A nanobody against an acyl carrier protein

A glycine lies just past a short helix on the acyl carrier protein of an unclassified Candidatus Omnitrophota bacterium. With no side chain, it leaves the backbone open amid a largely acidic patch, the site addressed by the nanobody described here. All structures and binding outcomes below came from computational prediction, not measurement.

Target sequence: MAVEQKVKEVLKKVLDIKESEIVPGAKLDESLGIDSTEMVEISVAIKKELGIPLKDNELKKSHSFNEIVAIIASKKPTGSSSHGLGCGCGH

Starting nanobody, numbered sequentially along the chain: QVQLVESGGGLVQAGGSLRLSCAASGFISRIPNMAWYRQAPGKEREWVAAIYIRRGKIKYADSVKGRFTISRDNAKNTVYLQMNSLKPEDTAVYYCYVLSGRPYWGQGTQVTVSA

Predicted starting complex, target first:
Amino acid sequence: MAVEQKVKEVLKKVLDIKESEIVPGAKLDESLGIDSTEMVEISVAIKKELGIPLKDNELKKSHSFNEIVAIIASKKPTGSSSHGLGCGCGH
Amino acid sequence: QVQLVESGGGLVQAGGSLRLSCAASGFISRIPNMAWYRQAPGKEREWVAAIYIRRGKIKYADSVKGRFTISRDNAKNTVYLQMNSLKPEDTAVYYCYVLSGRPYWGQGTQVTVSA
């Protein structure tokens, strides 16, 4: 399942919103009106749902949906089939 | 299709007030979440205030909190921004924006605050 779809499901569940309210390029605090407490709840739910290592404050309410998806995609745990470009393996 | 028309901009002295309107027209079965953004010349767009219909919330940027008030007329699909105690730093083009998966910008209305 794509990271994008899982993040959408978390936002819908935690915030009780419709998918149509998600503005992909706008900051979550601006576009959904979330506060710091809600962002913590979202981060916890993402960690649980996707089983990825997230540090405190790594996902912020000032991030957009697209930025959150990108951050999570960079952290995909073992079990994903591939890193695409940009693995940084020039060693 | 939703169309957004802003009005109410103009020239005002510092300390003055303006009221902006954003009328949404076209096919709308529900009022969408809506925001005001602003952009000064040579700067990036800045979020100012928003109204979140389903969540029943209104929020403001720290820089305008206590001076600006967002409101709406649900029957007319119109959102207002009452701007009081205006400062030269508030000078910008103000845009109305639909907060949805298919976002729409208005054309913008110029607000100029002279010292």

In the starting design, which served as the first reference, the nanobody's CDR2 loop covered that glycine, G33, and reached target E38. CDR1 approached target K18 and E21, CDR3 lay along target S20, I22, V23 and S31, and framework W47 rested against target E30. Every replacement was made in the nanobody, and each candidate was compared with the reference, the best design up to that point.

The first candidate, Y52M, was predicted to bind far worse. The CDR2 tyrosine had lain across target E30, S31, L32 and G33 and hydrogen-bonded to the E30 backbone. With methionine, the nanobody could not be placed reliably. A flexible thioether probably could not stand in for a flat ring bearing a hydroxyl.

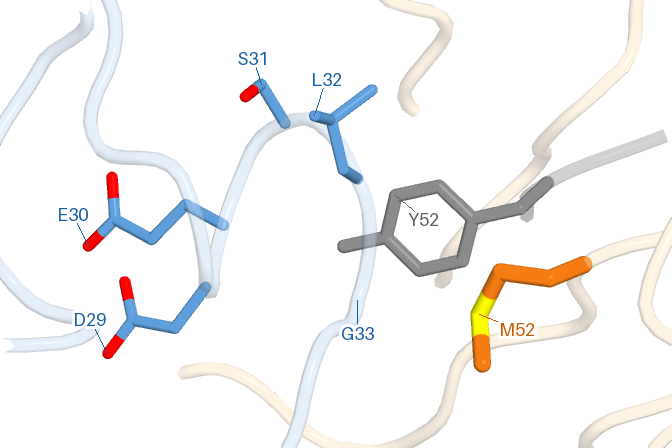
Y52M beside target D29 to G33, with the old side chain gray, the new one orange and target residues blue. The close-ups each come from a single predicted structure, whose polar contacts are dashed; only those that persist from model to model count as bonds in the text.

With R55P, computed binding went down. This CDR2 arginine had touched target I17, hydrogen-bonded to the backbone of L32 and G33, and formed a salt bridge with E38. Proline offers neither charge nor hydrogen-bond donors, which may explain why no dependable complex emerged.

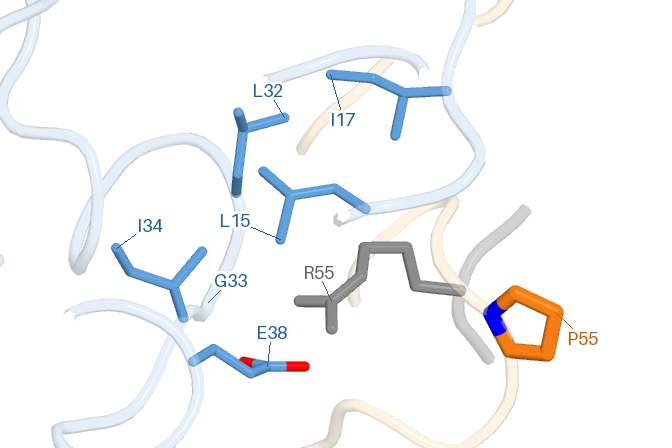
R55P with target I17, L32, G33 and E38 among the surrounding residues.

K57T was predicted to diminish binding greatly. The only contact of this CDR2 lysine had been a second salt bridge to target E38, and the threonine variant had no well-defined position. Threonine is short and neutral, so the result suggested that the charge pair mattered even with nanobody R55 still present.

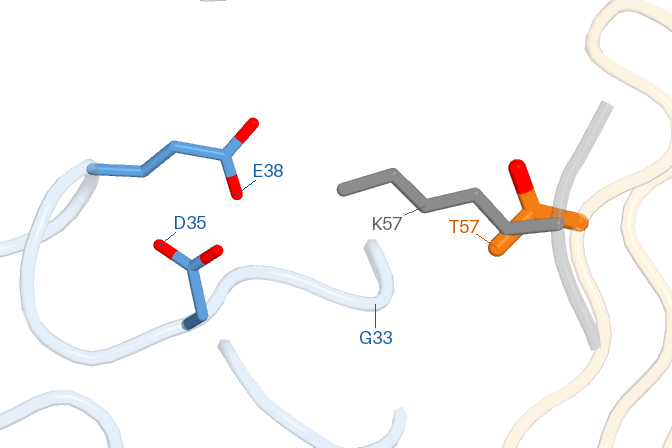
K57T, overlaid on the reference pose, near target G33, D35 and E38.

In CDR1, N33T was computed to be unfavorable. Asparagine had made a hydrogen bond to target E21, whereas threonine left the binding geometry uncertain. Threonine can also donate a hydrogen bond, but its shorter, branched side chain may not have reached the carboxylate.

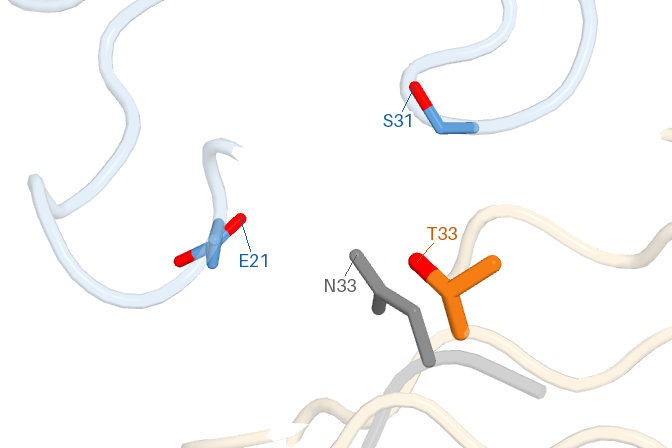
N33T next to target E21 and S31.

P103G, in CDR3, was predicted to boost binding. Proline and glycine both only grazed target V23, and a backbone hydrogen bond between nanobody G101 and target I22 disappeared, so the contacts did not explain the gain. Glycine may have let the loop settle more comfortably. This candidate became the reference.

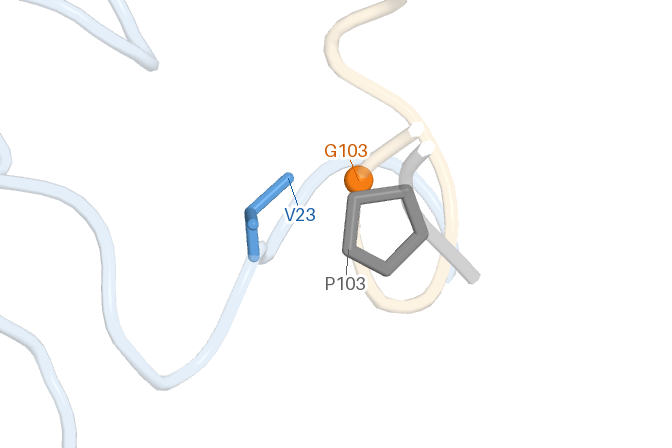
P103G alongside target V23.

Computed binding fell steeply with P32A. The CDR1 proline had made no lasting contact with the target, yet the alanine variant lacked a credible placement. The effect was presumably indirect: proline restricts the backbone and may have held neighboring N33 toward target E21.

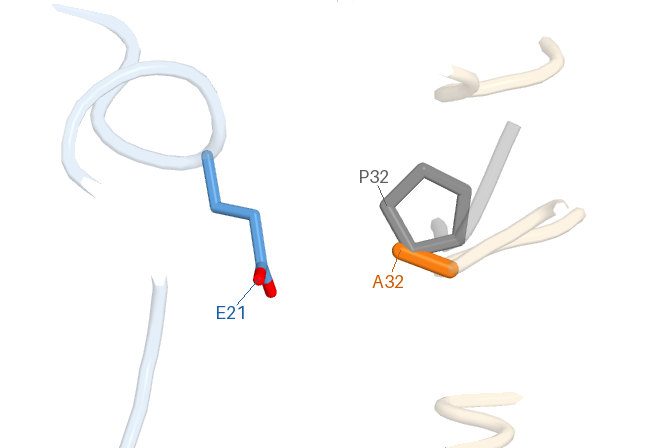
P32A shown with target E21.

The L99P candidate was predicted to bind worse. In the reference this CDR3 leucine leaned on target S31, and proline did the same. The losses appeared in CDR2, where R54 no longer rested against target E21, nor R55 against I17, although R54 also moved clear of the like-charged target K18. Proline may have shifted the seating of the whole nanobody.

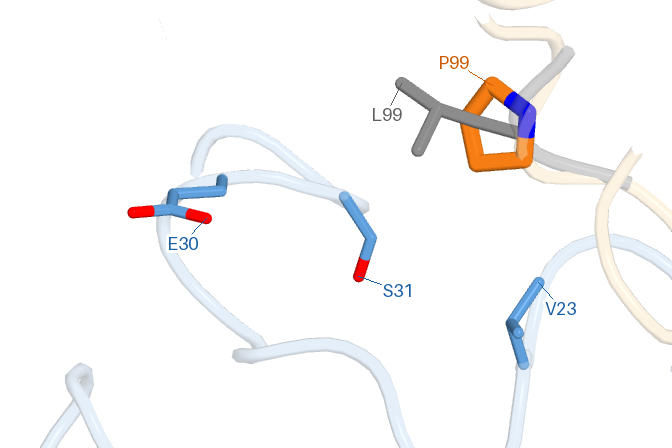
L99P near target V23, E30 and S31.

G103R was computed to be strongly unfavorable. Glycine had merely brushed target V23, and with arginine no reliable arrangement was found. Since glycine also outperformed proline, this position seemed to favor smallness or backbone freedom.

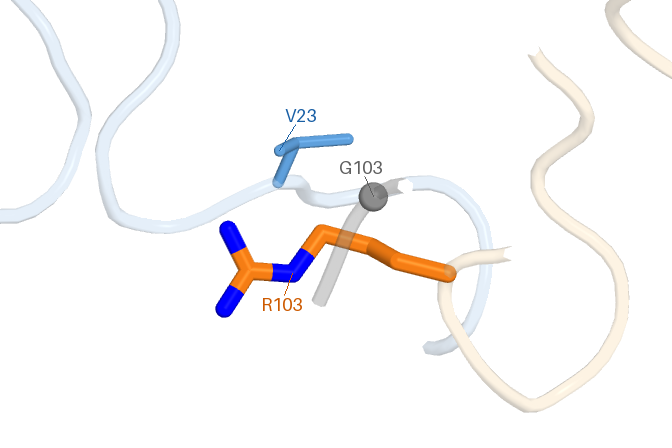
G103R alongside target V23.

Y52R sent computed binding sharply down. The tyrosine's contacts along target E30 to G33 gave way to an ill-defined complex. Arginine has a planar, hydrogen-bonding tip, but that apparently did not substitute for an aromatic ring.

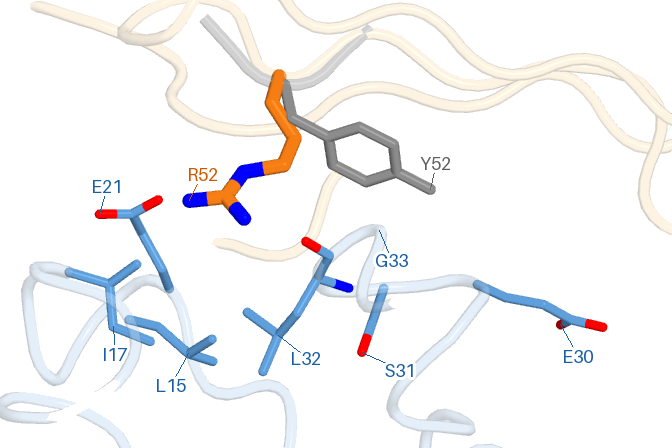
Y52R, overlaid on the reference pose, with target L15, I17, E21 and E30 to G33.

Y52K was predicted to bind far worse, and its position on the target was unresolved. Although the site was acidic overall, the tyrosine had hydrogen-bonded to the backbone of target E30 rather than its carboxylate. A positive charge was probably poor compensation for that close fit.

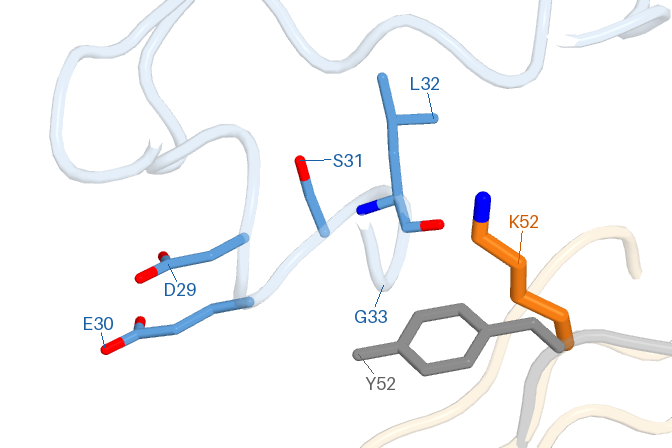
Y52K, overlaid on the reference pose, beside target D29 to G33.

With Y52H, computed binding dropped a long way, and no trustworthy complex was obtained. Histidine kept an aromatic ring, but a smaller and more polar one. It may have been unable to span target E30 to G33 while also making the tyrosine's backbone hydrogen bond.

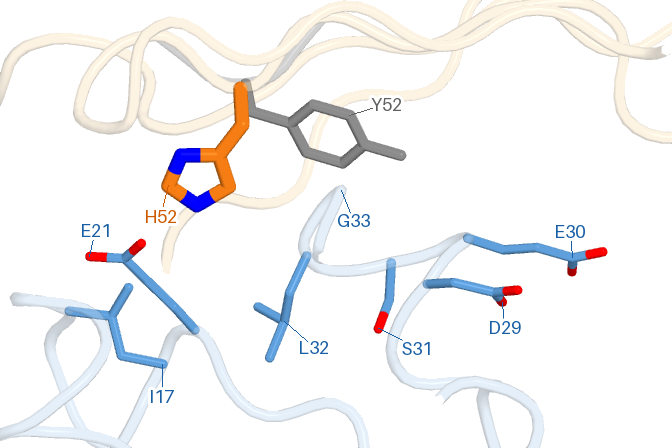
Y52H with target I17, E21 and D29 to G33.

N33E was predicted to diminish binding severely. The amide that had bonded to target E21 became a carboxylate, and the nanobody found no settled position. Repulsion between the two glutamates was a likely contributor. Together with the threonine result, this pointed to a need for a neutral donor of suitable reach.

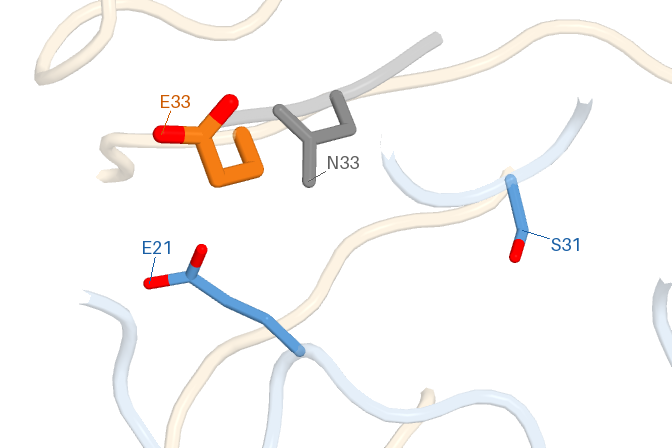
N33E next to target E21 and S31.

Y52D was computed to be highly unfavorable. Where tyrosine had covered target E30 to G33, the aspartate variant gave no dependable contacts. It probably both removed packing surface and brought a negative charge toward backbone carbonyls and acidic side chains.

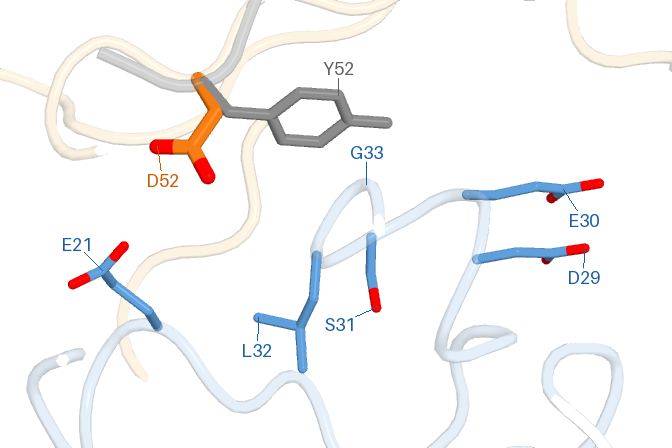
Y52D, overlaid on the reference pose, with target E21 and D29 to G33.

With S29D, computed binding went up. The CDR1 serine had had no regular partner, whereas aspartate formed a hydrogen bond with target S20. A carboxylate is a good acceptor for a serine hydroxyl, which plausibly explained how an added acid could help against an acidic site. The new reference carried P103G+S29D.

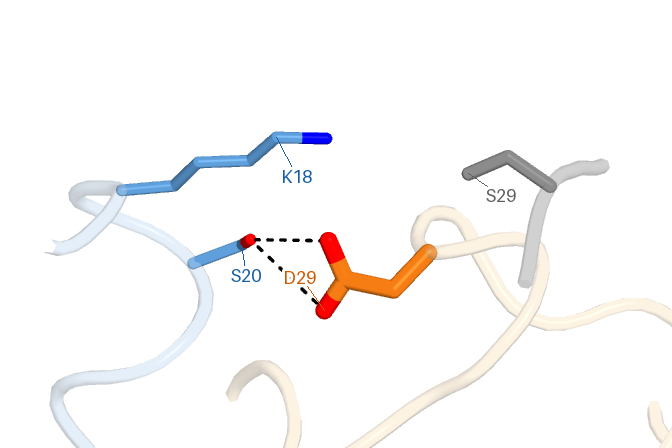
S29D near target K18 and S20, with the earlier nanobody overlaid on the new pose.

R30N+I31P was predicted to bind better. Neither CDR1 position held a steady target contact in the reference or in the candidate. Elsewhere, nanobody R54 gained contact with target I17 while losing its contact with K18 and its salt bridge to E21, and nanobody D29 came near the like-charged target E21. These mixed changes did not clearly account for the gain. The pair may have reshaped or stiffened the loop, but neither replacement could be credited alone. Both joined the reference.

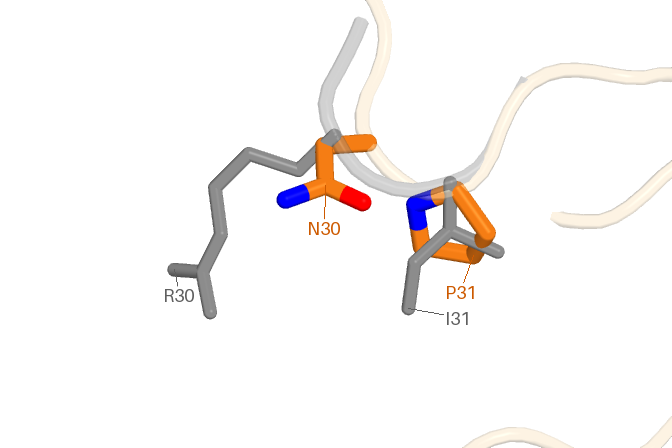
R30N+I31P, with no target residue near enough to be drawn.

R54D+R55F brought computed binding down heavily. In the reference, R54 now formed a salt bridge and a backbone hydrogen bond with target D16 and lay against I17 and E21, while R55 kept its contacts with target I17, L32, G33 and E38. The candidate could not be positioned with confidence. Removing two positive charges and adding a negative one probably suited this acidic surface poorly, though the share of each replacement was unknown.

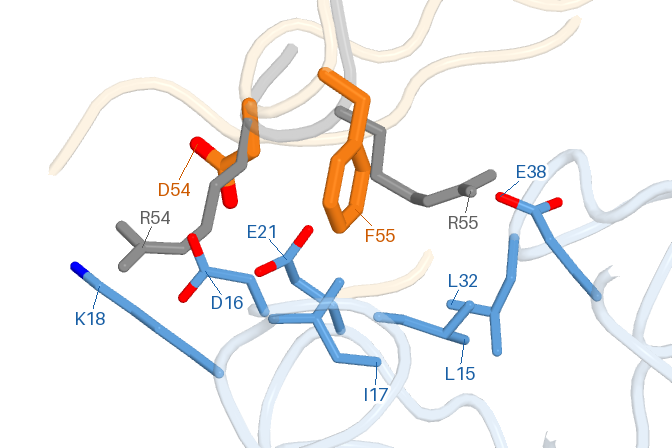
R54D+R55F, overlaid on the reference pose, with target residues including D16, I17, E21, L32 and E38.

Y52Q was predicted to bind much worse. The tyrosine had still covered target E30 to G33, and glutamine yielded no convincing complex. A neutral hydrogen-bonding group seemed insufficient, consistent with a need for the tyrosine's size, ring and hydroxyl together.

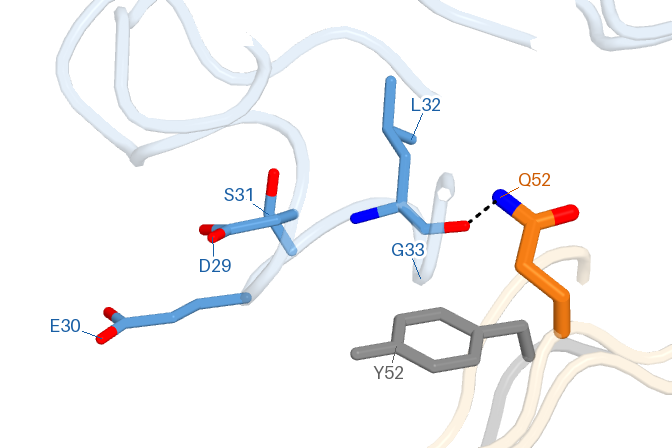
Y52Q beside target D29 to G33.

The best design overall carried S29D+R30N+I31P+P103G. It was predicted to bind far better than the starting nanobody, with a confidently modelled interface.

Final sequence: QVQLVESGGGLVQAGGSLRLSCAASGFIDNPPNMAWYRQAPGKEREWVAAIYIRRGKIKYADSVKGRFTISRDNAKNTVYLQMNSLKPEDTAVYYCYVLSGRGYWGQGTQVTVSA

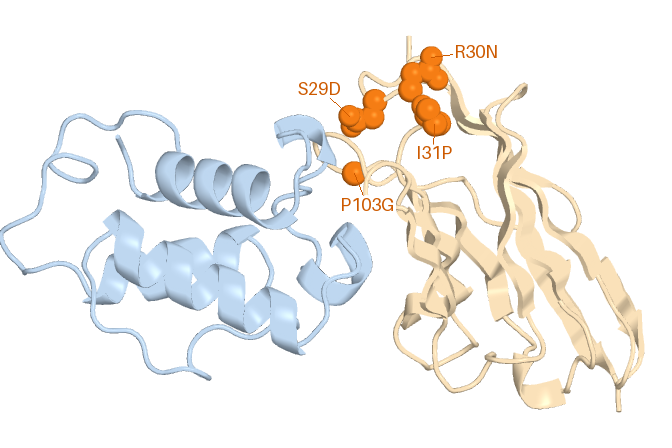
The final complex, with the target pale blue, the nanobody pale orange and the side chains that differ from the start as orange spheres.

Against this target, the predictions favored a binder with tyrosine at 52, lying along target E30 to G33, and long, positive side chains around it: R55 and K57 for target E38, and R54 for target D16, although R54 was never replaced alone. They also favored asparagine at 33 for target E21, aspartate at 29 for target S20, and leucine over proline at 99, against target V23 and S31. Untested contacts completed the interface, with nanobody Y37 and W47 on target E30, K59 on target G33, and G101 bonded to the backbone of target S20.

Nanobody positions with little or no contact counted too, probably through loop shape: the predictions preferred proline at 32, the N30 and P31 pair, and glycine at 103. They disfavored every tested substitute for Y52, replacements that stripped positive charge from CDR2, an acid at 33 facing target E21, and arginine at 103.